# Side-chain substitutions in a minibinder against an actinomycete nucleotidyltransferase domain-containing protein

Target sequence: MTDHAPTAALLDRFVTDIAPLVPLVSVWAHGSLAGGDYQPGRSDLDLIAVLPRPCTPEEEGRLAEVHGRLGAAIPLAAKLHCGYAAVTELDDPARSHLTWAHEEIIRRPITPVTRRELHDFG

Starting binder, 83 residues: HHKKGSRALVYHVVKWGGKQKIYPIILDFRLTDKEVKKILNKLIKKALKDFKNPSKAFKKYLKENAKIIFKDFKVMKKAWKNQ

The two are predicted to dock like this:
């Protein structure tokens, strides 16, 4: 857990809010948040939400609504970057996954470099 | 310095019967597979207590989720080792 109380509260609320919307198994923190060089308000909050299957379009819409609501209510949520990936997609770098980043929902490929970045906090 | 970022913060989500609980844990990539399985088994026991549900279906659900988390841990541990 981060020592920054507003960040910890945001992460808890985020996971609580998305958990009813999708068949969520886990959420993993990566980037500076996991490495201990996290700077509140400056560093991105880099997350990967893991599901047993890809999101449906309806689930994507519900997730986008949660991200929008959090972004409107909590300034720190502007730093929230969350990929939504199925377990089977994590082993295949040719696949893409749903990512919420920069206050938009986008799709981008899952790659071994992305997984390594979770653990390289130079 | 040596390899960095050996710790992962993981939120384990349990949803059953209209209830949900979220279990934050820290998994260290330096742990053995056996030690990680022990941690995940403790989470299963805690969830069984918290939901007060001894059914076979719920146990199966918890075991399947733990298998997914363990699979992801192994993927991320391999990436950590190869940095």
């Amino acid at each position: 857990m981060t020592d920054h109380a507003p960040t910890a509260a945001l992460l808890d609320r985020f996971v609580t809010d998305i958990a009813p919307l999708v068949p969520l198994v886990s959420v993993w923190a990566h980037g500076s948040l996991a490495g201990g060089d996290y700077q509140p308000g400056r560093s991105d909050l880099d997350l990967i939400a893991v599901l047993p299957r890809p999101c449906t379009p309806e689930e994507e819409g519900r997730l986008a609504e949660v991200h929008g609501r959090l972004g409107a209510a909590i300034p720190l949520a502007a730093k929230l970057h969350c990929g939504y990936a199925a377990v089977t997609e994590l082993d295949d770098p040719a696949r893409s996954h749903l990512t919420w980043a920069h206050e938009e929902i986008i799709r981008r490929p899952i790659t071994p470099v992305t997984r390594r970045e979770l653990h390289d906090f130079g | 310095h040596h390899k960095k970022g050996s710790r992962a913060l993981v939120y384990h989500v349990v949803k059953w019967g209209g209830k949900q609980k979220i279990y934050p844990i820290i998994l260290d990539f330096r742990l053995t597979d056996k030690e990680v399985k022990k941690i995940l088994n403790k989470l299963i026991k805690k969830a069984l207590k918290d939901f007060k549900n001894p059914s076979k279906a719920f146990k199966k659900y918890l075991k399947e989720n733990a298998k997914i988390i363990f699979k992801d841990f192994k993927v991320m541990k391999k990436a950590w080792k190869n940095q």

The site on this nucleotidyltransferase domain-containing protein centred on an exposed strand edge, from Val25 to Ala29. The binder's first strand paired with it, with Leu9, Tyr11 and Val13 making backbone hydrogen bonds to target Ala29, Val27 and Val25, respectively. The binder's second strand lay against the target helix carrying Val15 and Thr16, while its second helix covered target Val25, Trp28 and Val87 and reached toward Arg115 and His119.

All structures and binding effects described here were computed, and none was observed in an experiment. Each step made one substitution in the incumbent, the best design up to that point, and was ranked against it.

## Step 1: W80Y

W80Y, near the end of the binder's second helix, ranked about level with the incumbent. Trp80 had rested against target His119, whereas the smaller tyrosine found no stable partner. That aromatic contact appeared dispensable, although gains elsewhere, including a salt bridge from binder Lys4 to target Asp37, may have offset its loss.

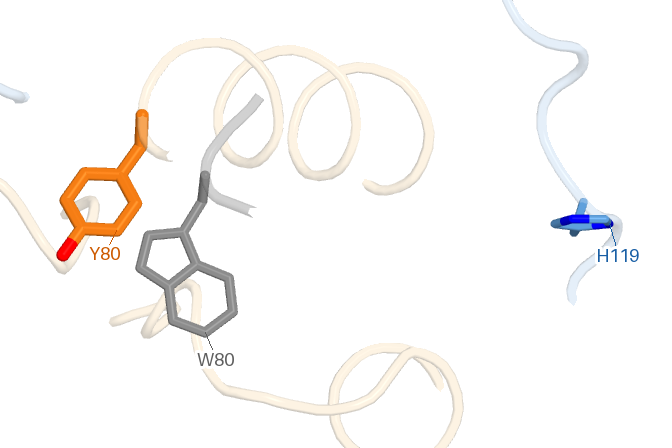
W80Y beside target His119, with the old side chain in gray, the new one in orange and the target in blue. Only one of the repeated predictions is pictured each time, with dashes for its possible hydrogen bonds; some don't hold up in repeat predictions, and the text doesn't count them.

## Step 2: R7N

Substituting R7N in the first strand left the ranking essentially unchanged. Arginine and asparagine both only grazed target Ala34, so neither length nor positive charge seemed to count for much here.

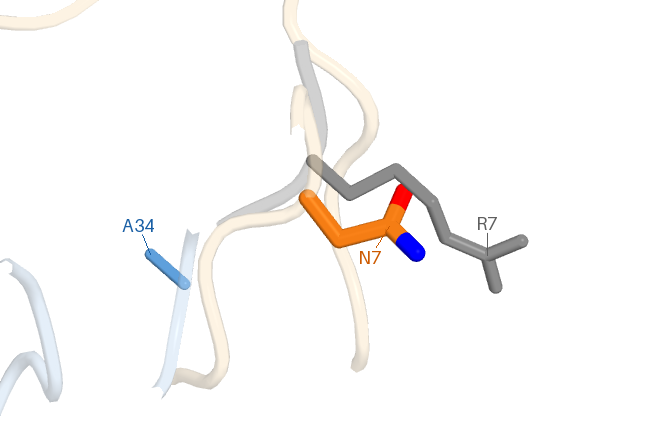
R7N and target Ala34.

## Step 3: Y11E

With Y11E, in the middle of the first strand, the design ranked lower. Tyr11 had packed against target Val15 and Val27. Glutamate kept the Val15 contact and the backbone hydrogen bond to Val27, but no longer packed on Val27. A carboxylate was probably a poor replacement for an aromatic ring on this nonpolar surface.

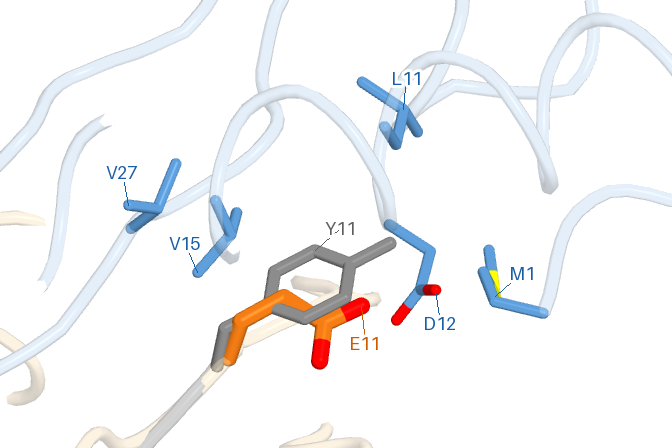
Y11E with target Met1, Leu11, Asp12, Val15 and Val27.

## Step 4: A79F

A79F, on the second helix, ranked much the same as the incumbent. Alanine had touched only target Arg115, while phenylalanine also reached Pro112 and His119. The neighbouring binder Trp80 lost His119, however, so the new ring may largely have traded one peripheral contact for another.

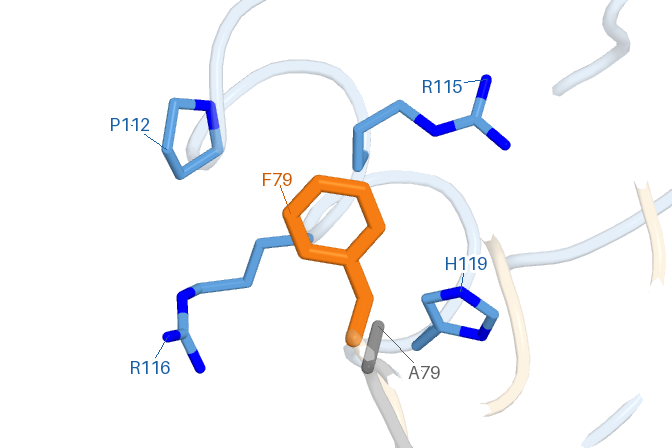
A79F among target Pro112, Arg115, Arg116 and His119.

## Step 5: M76L

The ranking held steady with M76L, a turn earlier in the same helix. Methionine had lain against target Trp28 and Leu118; leucine kept Trp28 and exchanged Leu118 for Phe121. Either nonpolar side chain seemed able to cover the tryptophan.

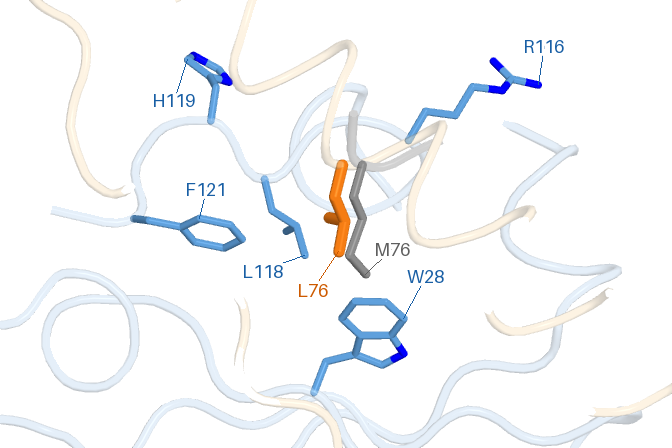
M76L with target Trp28, Arg116, Leu118, His119 and Phe121.

## Step 6: I26L

I26L, in the second strand, ranked neither higher nor lower to any real degree. Isoleucine had brushed target Met1, and leucine brushed Ala34 instead. With so little contact, the choice between isomers apparently mattered little.

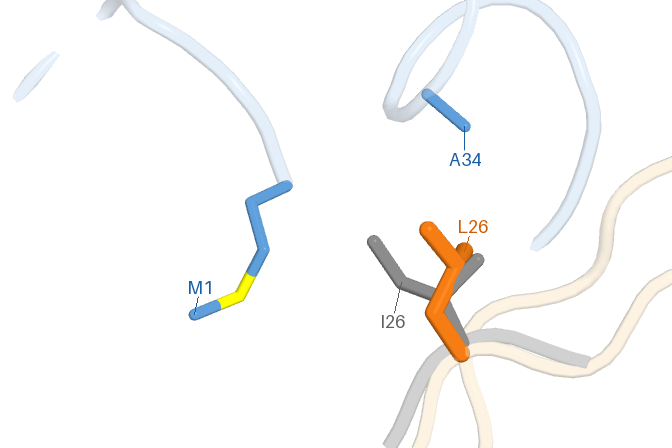
I26L near target Met1 and Ala34.

## Step 7: I22P

The design carrying I22P ranked lower. Ile22, in the second strand, had packed against target Val15 and Thr16, and proline retained only Val15. Proline also lacks a backbone NH and restricts backbone geometry, so it may have disturbed the strand itself.

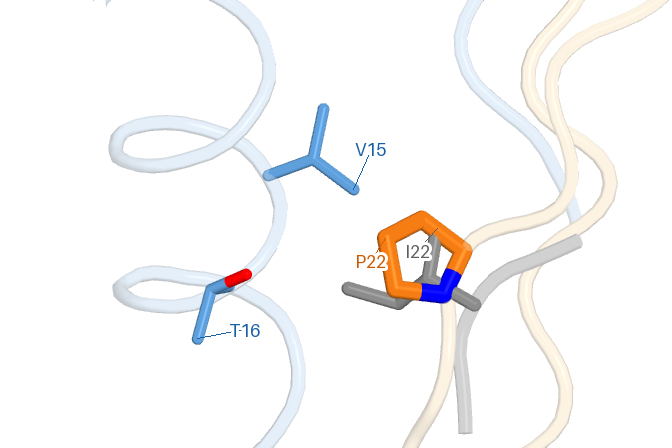
I22P against target Val15 and Thr16.

## Step 8: V13L

V13L, in the first strand, ranked below the incumbent. Valine had nestled against target Leu24 and Val25. Leucine preserved the backbone hydrogen bond to Val25, but its side chain left both residues for Ala19, which binder Lys15 stopped packing against. The longer side chain probably fitted this space poorly.

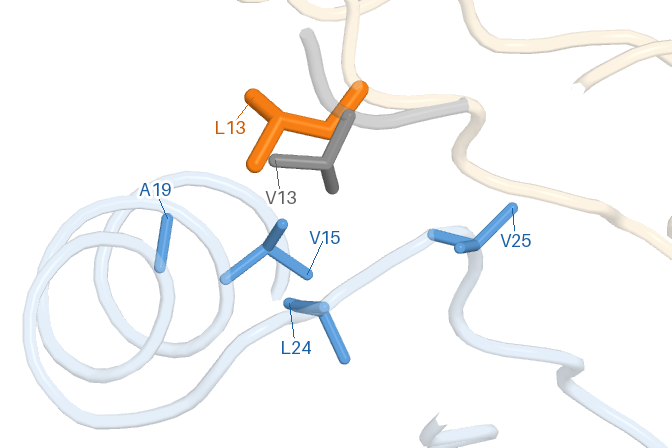
V13L with target Val15, Ala19, Leu24 and Val25.

## Step 9: V13T

V13T also ranked lower. Threonine, close to valine in shape, kept the strand pairing and the contact with target Leu24. It stopped packing on Val25 and made an additional hydrogen bond to that residue's backbone, which evidently did not repay the cost of a hydroxyl in nonpolar surroundings. Together, the two substitutions suggested that this position needed both compactness and hydrophobicity.

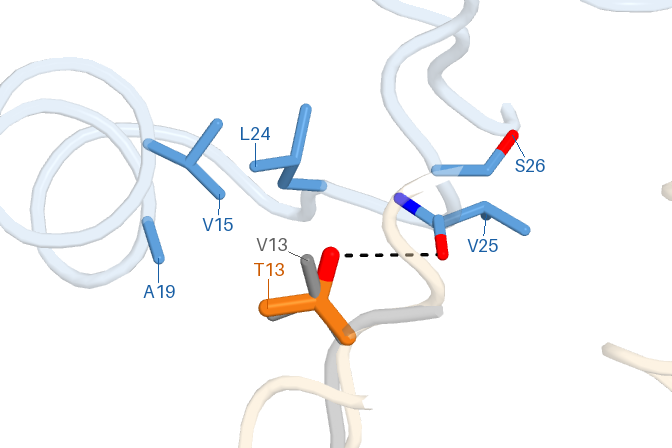
V13T with target Val15, Ala19, Leu24, Val25 and Ser26.

## Step 10: I22V

I22V ranked on a par with the incumbent. Like proline, valine kept target Val15 and gave up Thr16. The missing Thr16 contact was therefore unlikely to explain proline's lower rank, and the more plausible difference was that valine suits a strand backbone.

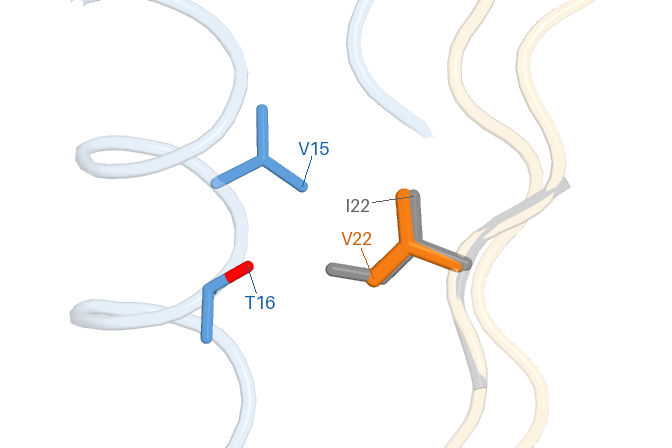
I22V against target Val15 and Thr16.

## Step 11: M76I

Under M76I, the design ranked lower. Isoleucine touched target Trp28 and Leu118 just as methionine had, so the contacts did not explain the result. One possibility was that branching at the beta carbon, which methionine and leucine both lack, sat poorly in the binder's helix.

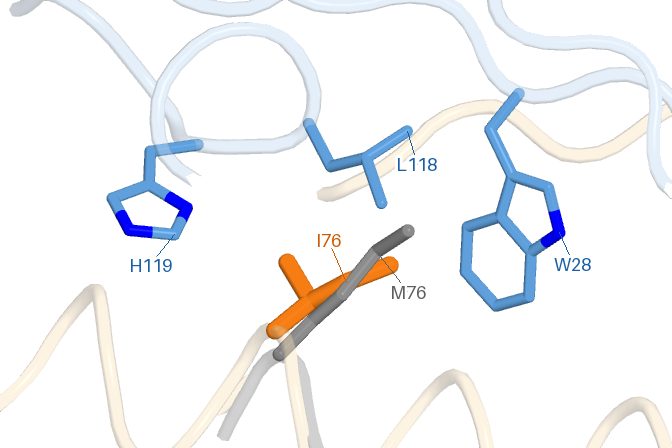
M76I with target Trp28, Leu118 and His119.

## Step 12: K15Q

K15Q, in the first strand, ranked higher and became the incumbent. Lysine had packed on target Ala19 and hydrogen-bonded to the backbone of Ala19 and Val22. Glutamine kept those bonds, added one to the backbone of Leu24, and packed on Pro23 and Leu24 instead. An amide can both donate and accept hydrogen bonds, which probably suited this target loop better than lysine's donor-only tip.

The binder also shifted on the target. Its Ile69 gained target Trp28 and its Lys71 formed a salt bridge with Asp91, while its contacts with Leu118 and His119 disappeared. The same changes had accompanied substitutions that brought no benefit, so the loop was the likelier source of the gain.

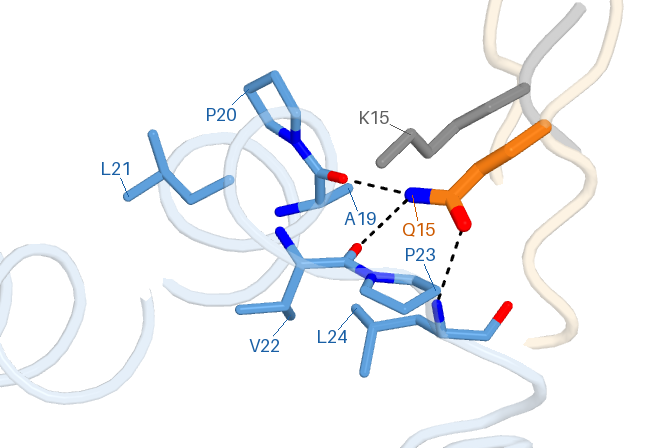
K15Q beside the target stretch from Ala19 to Leu24.

## Step 13: Y11E

Repeated in the design now carrying Gln15, Y11E ranked far lower. In this incumbent, binder Tyr11 packed on target Leu11, Val15 and Val27 and hydrogen-bonded to Asp12. Glutamate kept only the backbone pairing with Val27 and placed its negative charge close to that of Asp12. The binder moved, and its Gln15 lost part of its hold on the loop. Repulsion, added to the loss of more extensive packing, could explain why the penalty was larger than before.

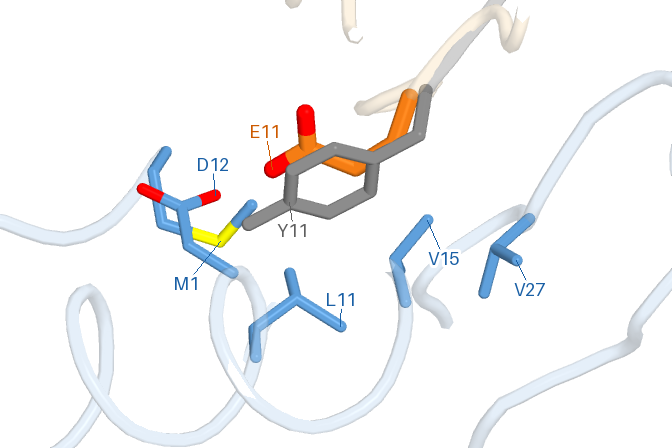
Y11E in the Gln15 design, with target Met1, Leu11, Asp12, Val15 and Val27.

## Step 14: L27Y

L27Y, in the second strand, made no appreciable difference to the ranking. Leucine had made only glancing contact with target Trp28, and tyrosine held no lasting contact at all. The larger ring seemed to offer nothing here, and the incumbent stayed.

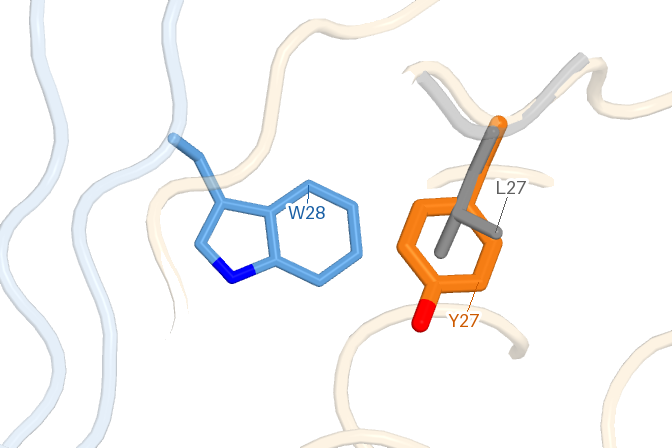
L27Y near target Trp28.

## Step 15: A8L

The A8L design ranked higher and took over as incumbent, with Gln15 retained. Alanine and leucine at this first-strand position both packed on target Trp28, and no other contacts changed. Leucine probably covered more of the indole ring than a methyl group could, burying more nonpolar surface against the same partner.

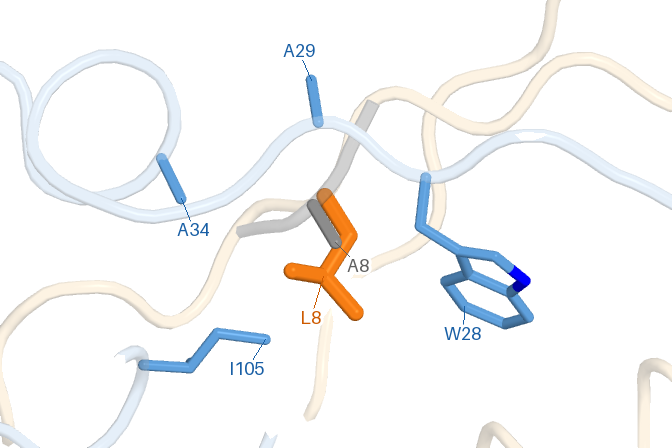
A8L with target Trp28, Ala29, Ala34 and Ile105.

## Step 16: Q20L

Q20L, in the second strand, ranked far below the incumbent. Glutamine had lain against target Ala19 and Pro20, and leucine kept only Ala19. The binder shifted, and its Gln15 lost the packing on target Pro23 and Leu24 along with the hydrogen bond to Leu24. Gln20 may thus have helped hold this end of the binder where Gln15 could engage the loop.

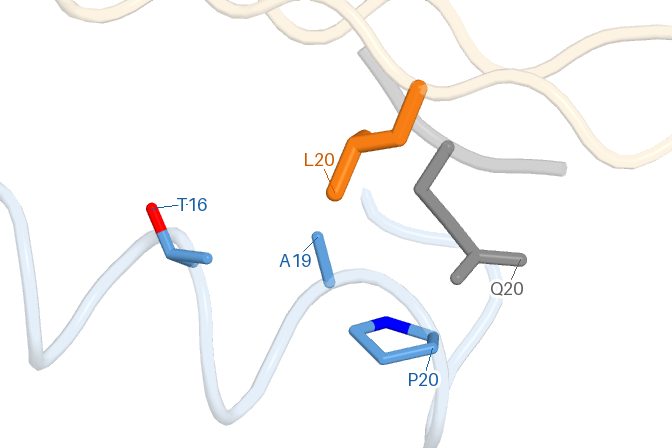
Q20L with target Thr16, Ala19 and Pro20.

## Step 17: Q15L

With Q15L, the design ranked far lower. Leucine could make none of glutamine's hydrogen bonds to the backbone of target Ala19, Val22 and Leu24, and it packed only on Pro20. The binder moved, with its Gln20 losing target Ala19 and Pro20 and its Tyr11 losing Asp12. The order of glutamine, then lysine, then leucine was consistent with a position that depended on hydrogen bonding to the loop.

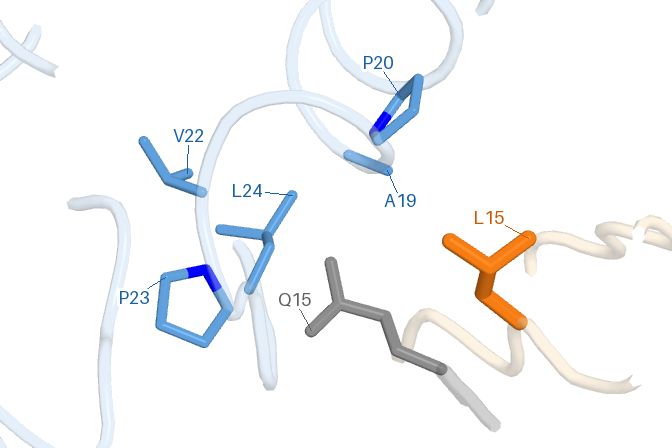
Q15L with target Ala19, Pro20, Val22, Pro23 and Leu24.

## Step 18: L9I

L9I, in the first strand, ranked far lower despite being a swap between isomers. Leucine had packed on target Met1 and Ala29. Isoleucine kept Met1 and the backbone hydrogen bond to Ala29, but its side chain met Ala34 instead of Ala29. Further along, binder Tyr11 lost its bond to target Asp12, and Gln15 its packing on Leu24. Branching closer to the backbone may have unsettled the paired strand, though these modest changes only partly accounted for so large a drop.

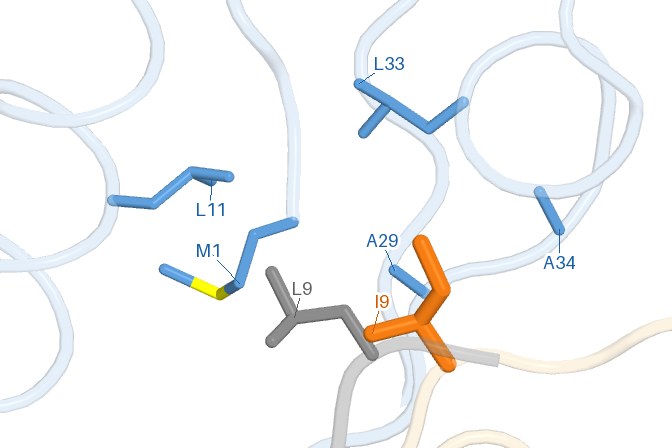
L9I with target Met1, Leu11, Ala29, Leu33 and Ala34.

## The resulting design

The best design carried K15Q and A8L. It ranked far higher than the starting binder, and its interface was predicted with confidence.

Final sequence: HHKKGSRLLVYHVVQWGGKQKIYPIILDFRLTDKEVKKILNKLIKKALKDFKNPSKAFKKYLKENAKIIFKDFKVMKKAWKNQ

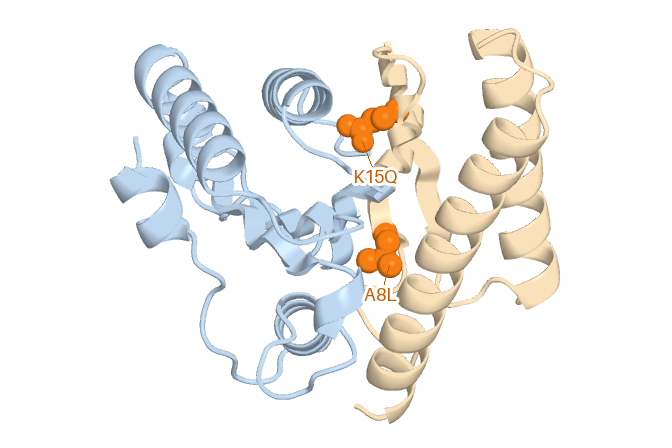
The final complex, with the target in pale blue, the binder in pale orange and the side chains that differed from the start as orange spheres.

## What this target wants from a binder

The predictions favored a binder strand paired with target Val25 to Ala29 and carrying closely fitted side chains. Leucine at binder position 8 suited target Trp28, and leucine at 9 suited Met1 and Ala29. Tyrosine at 11 covered a nonpolar patch while hydrogen-bonding to Asp12, and compact valine at 13 fitted against Leu24. At the target's loop, the preference was for glutamine at binder position 15 to bond with the backbone, supported by glutamine at 20.

Binder position 22 accepted isoleucine or valine against target Val15, and position 76 accepted methionine or leucine over Trp28. Binder Val10, Ile69, Asp72 and Phe73 also surrounded that tryptophan in the final model, but were not varied. The substitutions tried at positions 7, 26, 27, 79 and 80 had little effect on predicted binding, and the final design did without contacts to target Arg115, Leu118 and His119.

The predictions argued against a negative charge at binder position 11, a longer or polar side chain at 13, leucine at 15 or 20, proline at 22, and isoleucine at 9 or 76. Along the paired strand in particular, even conservative substitutions could be costly in the models when they changed a side chain's shape or polarity.